Our target is a tail assembly chaperone, with this sequence: MIKEKNFEAFGVKYRTKQFAAARGLELLSDEDVYPTDFLEKTEVLFEGAWLSLKDEENIDRAIRDEAKILAPRVVLDGILFVVHDFNFGFLKNWKGVKVPRKFLSEAKSVATDYADPIIAQLIQDDMASLKELEEYYSLEDAFKLFDILTAKGVNIAYQHEQAERESKANRR

We start from this 64-residue minibinder: MKKVDKKKFKKSFKLFLDNKDETFEESIKEFIEYLEERLEDEETEEIDKKSIKILLEVLKDIFL

Co-folded model of the target and the binder:
């Protein structure tokens, strides 16, 4: 589920929402992403109103150090760090289910050009709908669902091995 | 004219994205390294360099 966070930096209040899984993957993989695109779900409190940082005019006008010690561009670097860590920090320590090499497939597969493999696999295996991945699940949620799916695949592979052993042992 | 070097700015953020063995403290260390890189960059404006030096001193005092 998408999480929300309030924080304060250099005397200024902000609030941010995590990106949904689909948008988070676009931000990580697209070569045309600008650093300020990471602020599209972030708002700043300015003159009694919450302003969206999706609008670059609001970035220019409202991101500042209230004490006027730090240049606004450096404050922006700090805000980007906080928001980026909130959305993507989980990746730094991510340890997924390991697939034993004997279960890795060399079979040819077909994929769409427009969908991230994680998104496609989750939809294909009925773990999530496209709408849920675009509007409800965070990127971290999608990684957890994919890990559960991977574990299922490994468990099925072990079950096939056990059935094969039992078939061979029961032959007379 | 506001011309931002998109590739250089994006590269600075990719350093944070590509590190796999991180806690929040590790994330702060990477941010410190990023700021140090900006301080060494000849294209960084002098007013920004002054601010970066101040921020680095505070971050290092708190976390290192």
């Amino acid at each position: 589920m998408i999480k929300e966070k309030n924080f304060e930096a250099f005397g200024v209040k902000y609030r941010t929402k995590q990106f949904a899984a689909a948008r988070g993957l676009e931000l990580l993989s697209d070569e045309d992403v600008y650093p300020t695109d990471f602020l599209e779900k972030t708002e700043v409190l300015f003159e009694g109103a919450w302003l969206s940082l999706k609008d670059e005019e609001n970035i220019d006008r409202a991101i500042r150090d209230e004490a006027k010690i730090l240049a606004p561009r450096v404050v922006l670097d700090g805000i980007l760090f906080v928001v980026h860590d909130f959305n993507f920090g989980f990746l730094k320590n991510w340890k997924g289910v390991k697939v034993p090499r004997k279960f890795l497939s060399e079979a040819k597969s077909v994929a769409t050009d427009y969908a991230d493999p994680i998104i496609a696999q989750l939809i294909q295996d009925d773990m999530a709908s496209l709408k849920e991945l675009e509007e409800y699940y965070s990127l971290e949620d999608a990684f957890k669902l994919f890990d559960i799916l991977t574990a299922k695949g490994v468990n099925i592979a072990y079950q096939h091995e056990q059935a094969e052993r039992e078939s061979k042992a029961n032959r007379r | 004219m506001k011309k931002v070097d998109k590739k250089k700015f994006k590269k600075s953020f990719k350093l944070f994205l590509d590190n796999k063995d991180e806690t929040f403290e590790e994330s702060i260390k990477e941010f410190i390294e990023y700021l140090e890189e900006r301080l060494e960059d000849e294209e960084t404006e002098e007013i920004d360099k002054k601010s970066i030096k101040i921020l680095l001193e505070v971050l290092k005092d708190i976390f290192l």

The site centers on a helical stretch of the target, where nonpolar Val74, Phe81 and Val82 lie among charged Arg73, Asp77 and Asp85, with Lys92 farther along. Nearby are a strand carrying Lys5, Phe7 and Glu8, and loops carrying Phe10 and the run from Asp65 to Ala71. At the outset, the binder meets the target mainly through its second and third helices.

Every structure and binding effect here is computed, not measured. We compare each variant with the best design so far, the baseline, and mutations always refer to the binder.

We begin with L15F and T23I, which probably leave the binder holding the target far more tightly. In the first helix, Leu15 has no steady contact, whereas Phe15 reaches the target's Phe7, Ala9 and Val82. In the following loop, Thr23 only grazes target Asn93, whereas Ile23 rests on target Phe81. The pose shifts, and binder Ser12 gains a backbone hydrogen bond with target Phe10. Burying more nonpolar surface plausibly helps, though we cannot divide the credit. Both mutations enter the baseline.

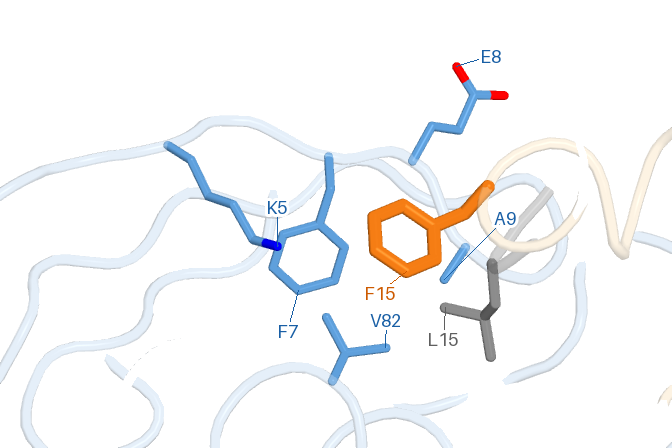
L15F near target Phe7, Ala9 and Val82, with the old binder laid onto the new pose (old side chain gray, new orange, target residues blue). These views use one predicted model apiece and draw its polar contacts as dashes; the text goes by what most predictions agree on, which may be fewer bonds.

Next, S12M, E30W, Y34A and D48M together likely disfavor complex formation strongly. The original side chains supply a hydrogen bond to target Asp65, a salt bridge to Lys92, and packing against Asp77, Arg73 and Val74. The variant cannot be placed reliably, so we cannot tell which change matters.

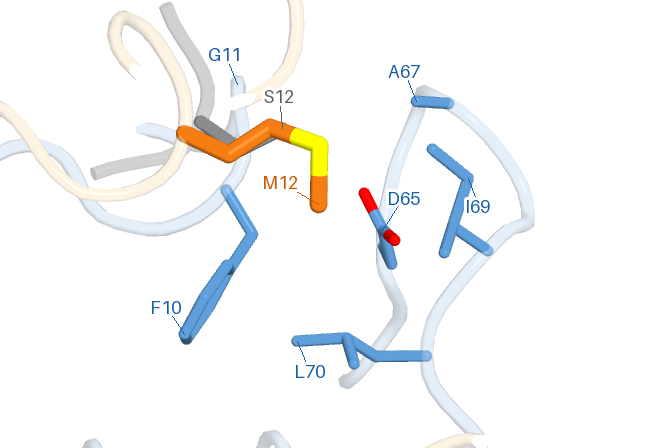
S12M beside target Phe10 and Asp65.

With E30Y alone in place, the binder is predicted to underperform the baseline. Glu30, on the second helix, forms a salt bridge with target Lys92, which the neutral tyrosine merely brushes. Losing the charge pair is the likely cost.

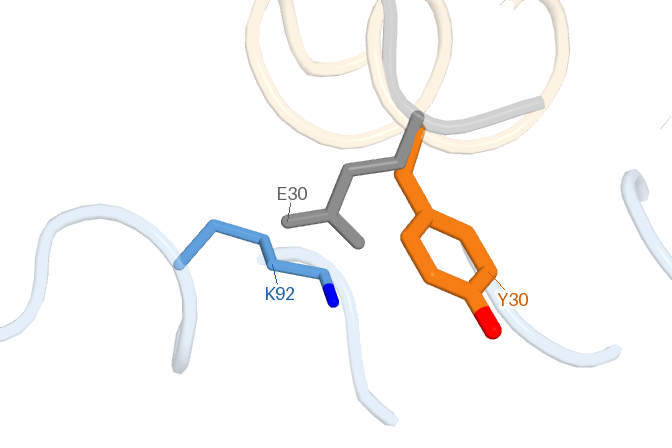
E30Y beside target Lys92.

Staying on that helix, I28Q and F31T probably make binding much weaker. Binder Ile28 lies against target Phe81, and binder Phe31 spreads over target Asp77, Gly78 and Phe81. Glutamine hardly reaches Phe81, and threonine keeps only that partner, suggesting that this patch needs bulky nonpolar cover.

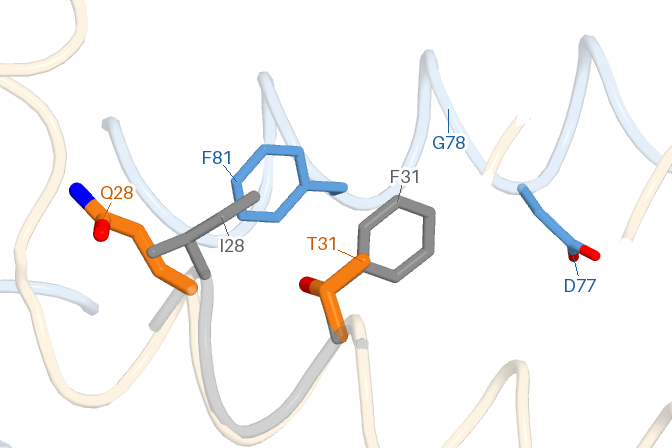
F31T and I28Q facing target Asp77, Gly78 and Phe81.

Back on the first helix, F15Y likely favors complex formation. The ring keeps its contacts with target Phe7, Ala9 and Val82, and the residue now also packs against and hydrogen-bonds to target Lys5. Tyrosine's hydroxyl seems to suit the polar rim of this nonpolar patch. Tyr15 joins the baseline.

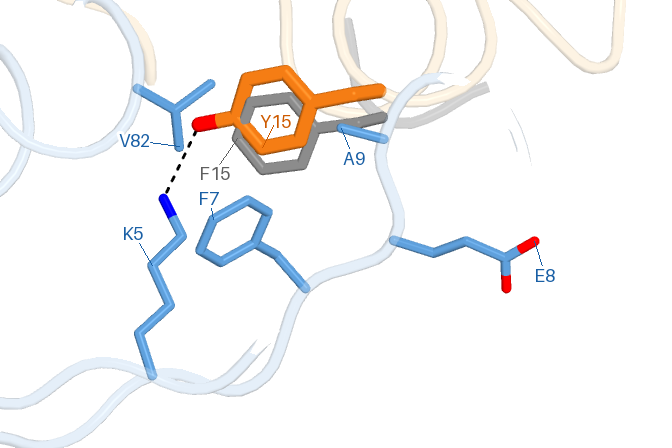
F15Y among target Lys5, Phe7, Ala9 and Val82.

With S12D, E26K, I28L and E45Y, the binder is expected to fall far below the baseline. Its Asp12 keeps the backbone bond to target Phe10 but loses serine's bond to target Asp65, perhaps because the two acids repel. Binder Lys26 adds a hydrogen bond to target Asn93, Leu28 stays on target Phe81, and loop position 45 has no steady contact either way. The pose also shifts, and the first helix loses other contacts.

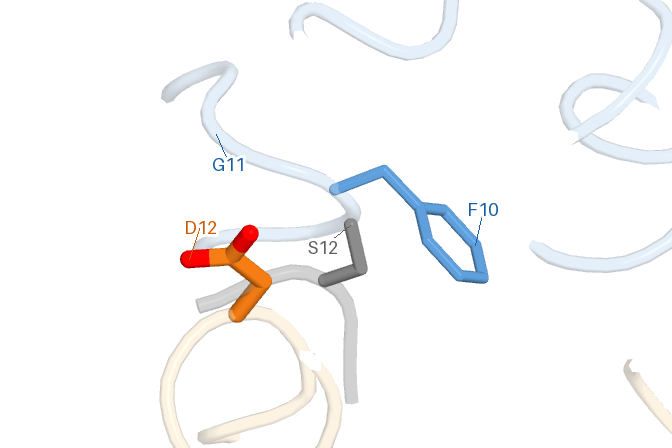
S12D near target Phe10 and Gly11, with the old binder laid onto the new pose.

Now take K11N, S12F, Y15F and F24S, which probably loosen binding greatly. Binder positions 12 and 15 lose their hydrogen bonds to target Asp65 and Lys5, and position 11 largely leaves target Gly11. In the binder's loop, Phe24 lies against target Gly89 and Phe90 and bonds through its backbone to Asp85, while the small serine only skims that surface. These losses may add up.

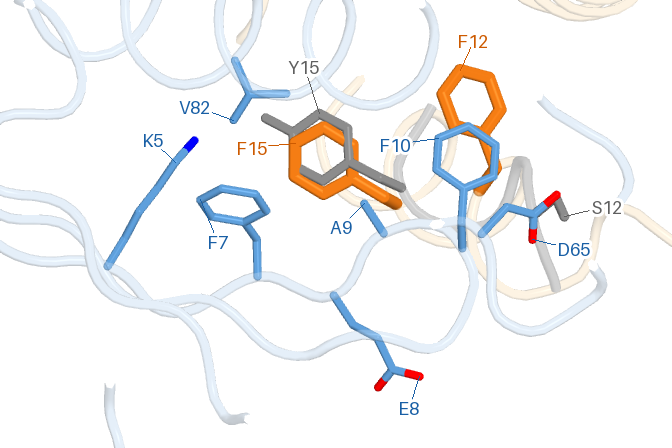
Y15F and S12F with target Lys5, Phe7, Phe10 and Asp65.

The combination V4I, K8L, F9Y and S12Q likely promotes complex formation. Binder Gln12 keeps serine's bonds to target Phe10 and Asp65, adds a hydrogen bond to the Phe10 backbone, and packs against Phe10 and Ala67. Position 8 trades target Ala67 for Ile69, a natural partner for leucine, while positions 4 and 9 lose touch with Ile69. Glutamine's longer reach is a plausible explanation, but no variant isolates it. All four are carried forward.

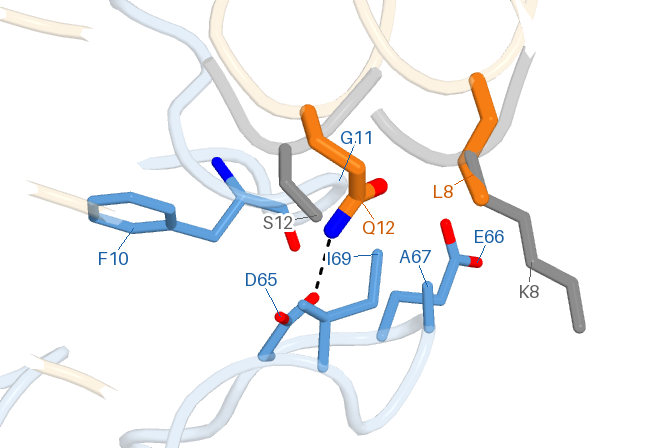
S12Q and K8L with target Phe10, Asp65, Ala67 and Ile69.

With D5N and K11N in place, the binder roughly matches the baseline in predicted binding. Loop position 5 has no steady contact before or after. Asn11 gives up lysine's salt bridge to target Glu66 and most of its contact with Gly11, so these appear dispensable. The baseline stays.

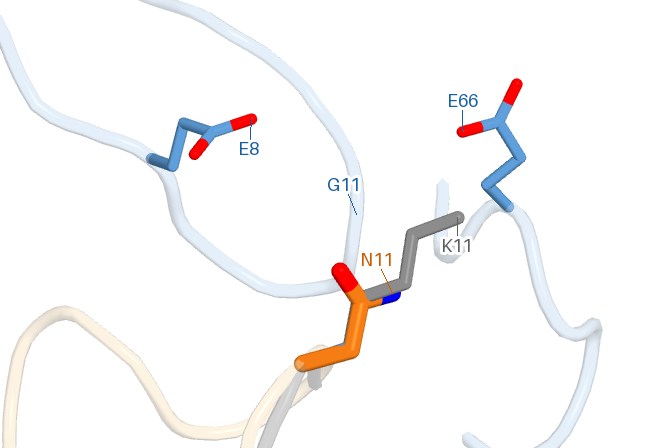
K11N near target Glu8, Gly11 and Glu66.

Q12I, K14N, E26W and S51F together probably leave the binder far less tightly bound, and no reliable pose emerges. In the baseline, Lys14 and Glu26 touch target Glu8 and Lys92, while Ser51, on the third helix, nestles against target Leu70 and Val74 and bonds to the Ala71 backbone. Phenylalanine may crowd that spot, and isoleucine cannot make the side-chain hydrogen bonds of binder Gln12.

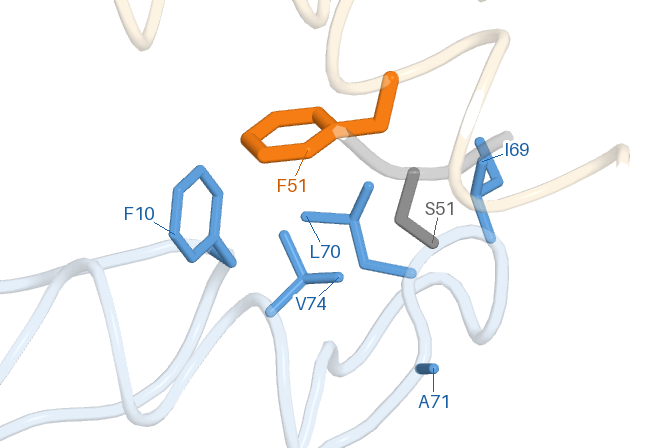
S51F beside target Leu70, Ala71 and Val74.

L8V, Q12M, F16L and I28N likely work strongly against complex formation. They alter the binder's contacts with target Ile69, Asp65, Phe10 and Phe81 all at once. Smaller nonpolar side chains and lost hydrogen bonds could be responsible, but the modelled pose is too uncertain to say.

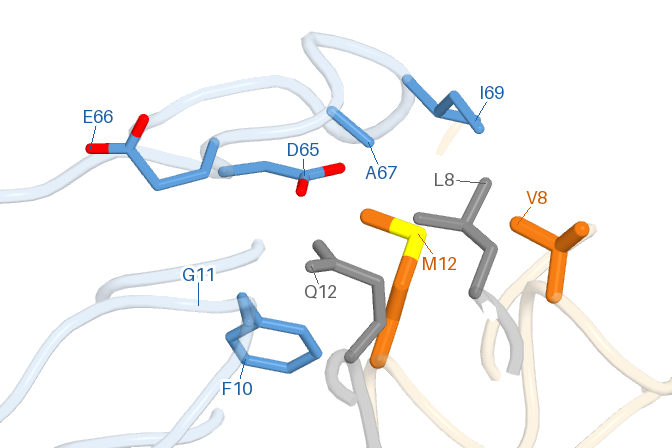
Q12M and L8V with target Phe10, Asp65 and Ile69.

With E26V and R38K on the second helix, the binder is predicted to perform about like the baseline. Valine still touches target Lys92, and lysine, like arginine, pairs with target Asp77 while sitting near the like-charged Arg73. The interactions seem largely preserved, and neither mutation is kept.

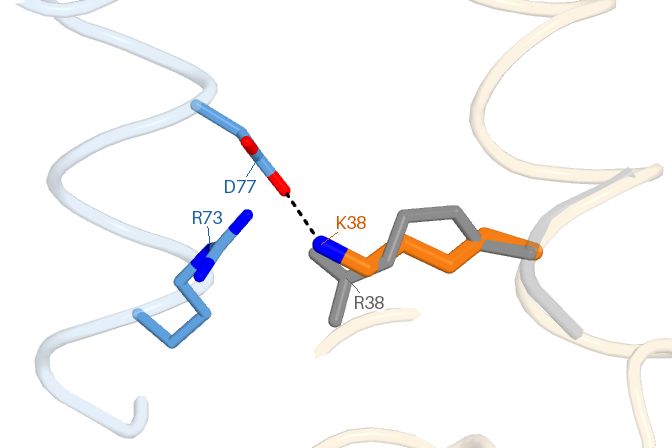
R38K near target Arg73 and Asp77.

Y15L, E22L, I23T and D48N probably weaken binding a great deal. Binder Glu22 has little contact to lose, but the other mutations remove the tyrosine at target Lys5 and Phe7, the isoleucine at Phe81, and a negative charge near Arg73. Without a dependable pose, the cause remains open.

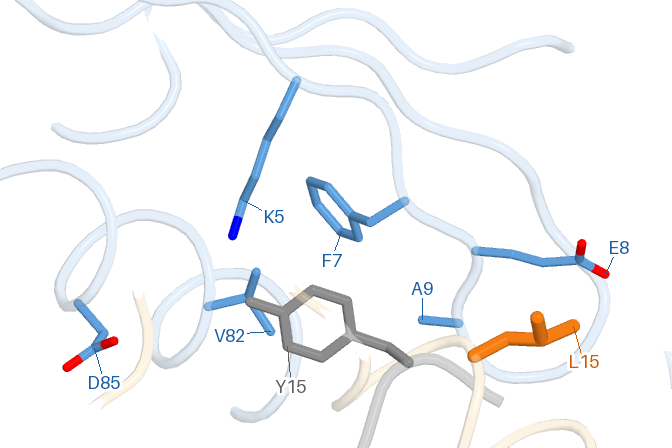
Y15L among target Lys5, Phe7 and Val82.

Y15F by itself likely disfavors complex formation. Phenylalanine keeps the packing against target Phe7 and Val82 and the backbone bond with Glu8, but loses the hydrogen bond to Lys5. This mirrors F15Y and again points to the hydroxyl, so tyrosine stays.

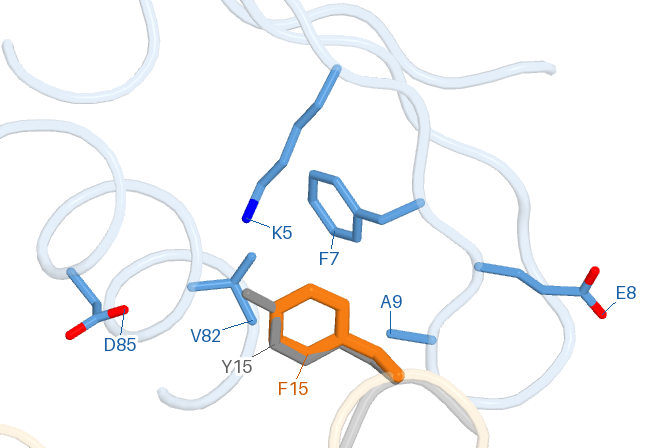
Y15F with target Lys5, Phe7, Glu8 and Val82.

Next door, F16T probably leaves the binder gripping far less tightly. Binder Phe16 spans target Phe10 and Phe81, whereas threonine only grazes target Lys5. The pose shifts, and binder Gln12 loses its packing and its backbone-to-backbone bond with target Phe10. The ring apparently helps hold the first helix in position.

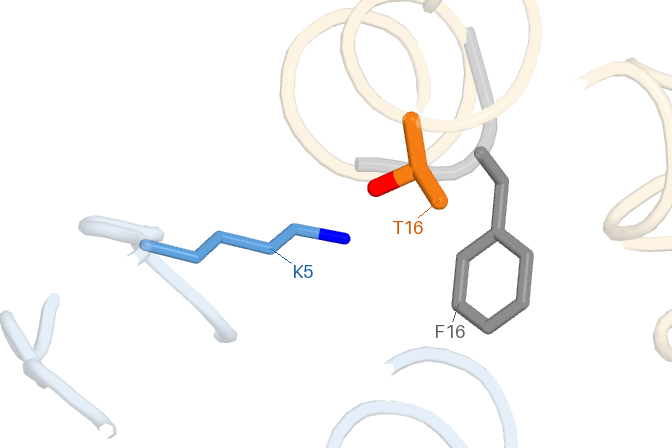
F16T near target Lys5, with the old binder laid onto the new pose.

With K14R, F31M, S51W and L55A, the binder is expected to underperform the baseline by a wide margin, and its placement is uncertain. Originally, Lys14 touches target Glu8 and Leu55 only skims the target. Losing the binder's ring over target Gly78, or wedging tryptophan against target Leu70 and Val74, could each be costly.

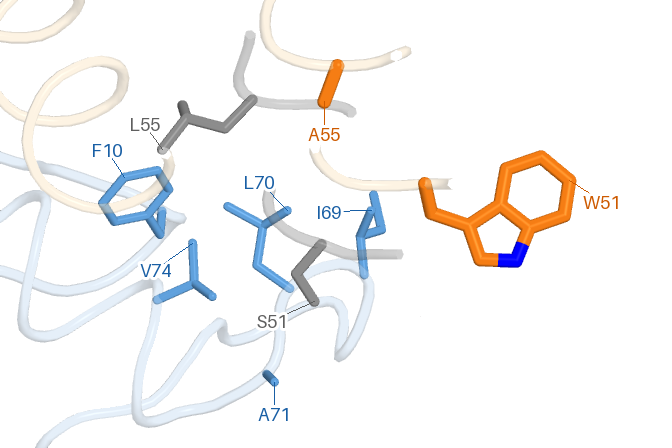
S51W and L55A near target Phe10, Leu70 and Val74, with the variant laid onto the earlier design's pose.

The best design overall therefore carries V4I, K8L, F9Y, S12Q, L15Y and T23I. It has a confidently modelled interface and is predicted to bind far better than the starting design.

Here is its sequence: MKKIDKKLYKKQFKYFLDNKDEIFEESIKEFIEYLEERLEDEETEEIDKKSIKILLEVLKDIFL

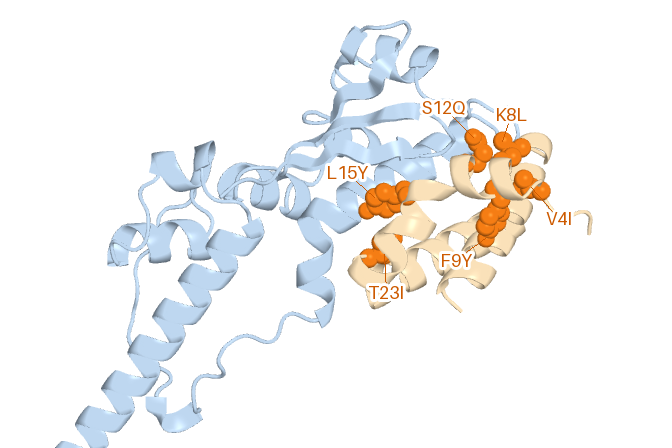
The final complex, with the target pale blue, the binder pale orange, and side chains that differ from the start as orange spheres.

So what does this target want? On the clearest evidence, from single mutations, the predictions favor tyrosine at binder position 15, packing against target Phe7 and Val82 and bonding to Lys5; phenylalanine at 16, bridging target Phe10 and Phe81; and glutamate at 30, pairing with target Lys92.

From grouped mutations, they more tentatively favor glutamine at binder position 12 for its hydrogen bonds, leucine at 8, substantial nonpolar side chains at 23, 24, 28 and 31, and a small polar one at 51. They tolerate asparagine at 5 and 11, valine at 26 and lysine at 38. They argue against stripping the binder's aromatic anchors or the charge at 30 and, less certainly, against polar replacements around target Phe81, acidic or nonpolar side chains at binder position 12, and bulky rings at 51.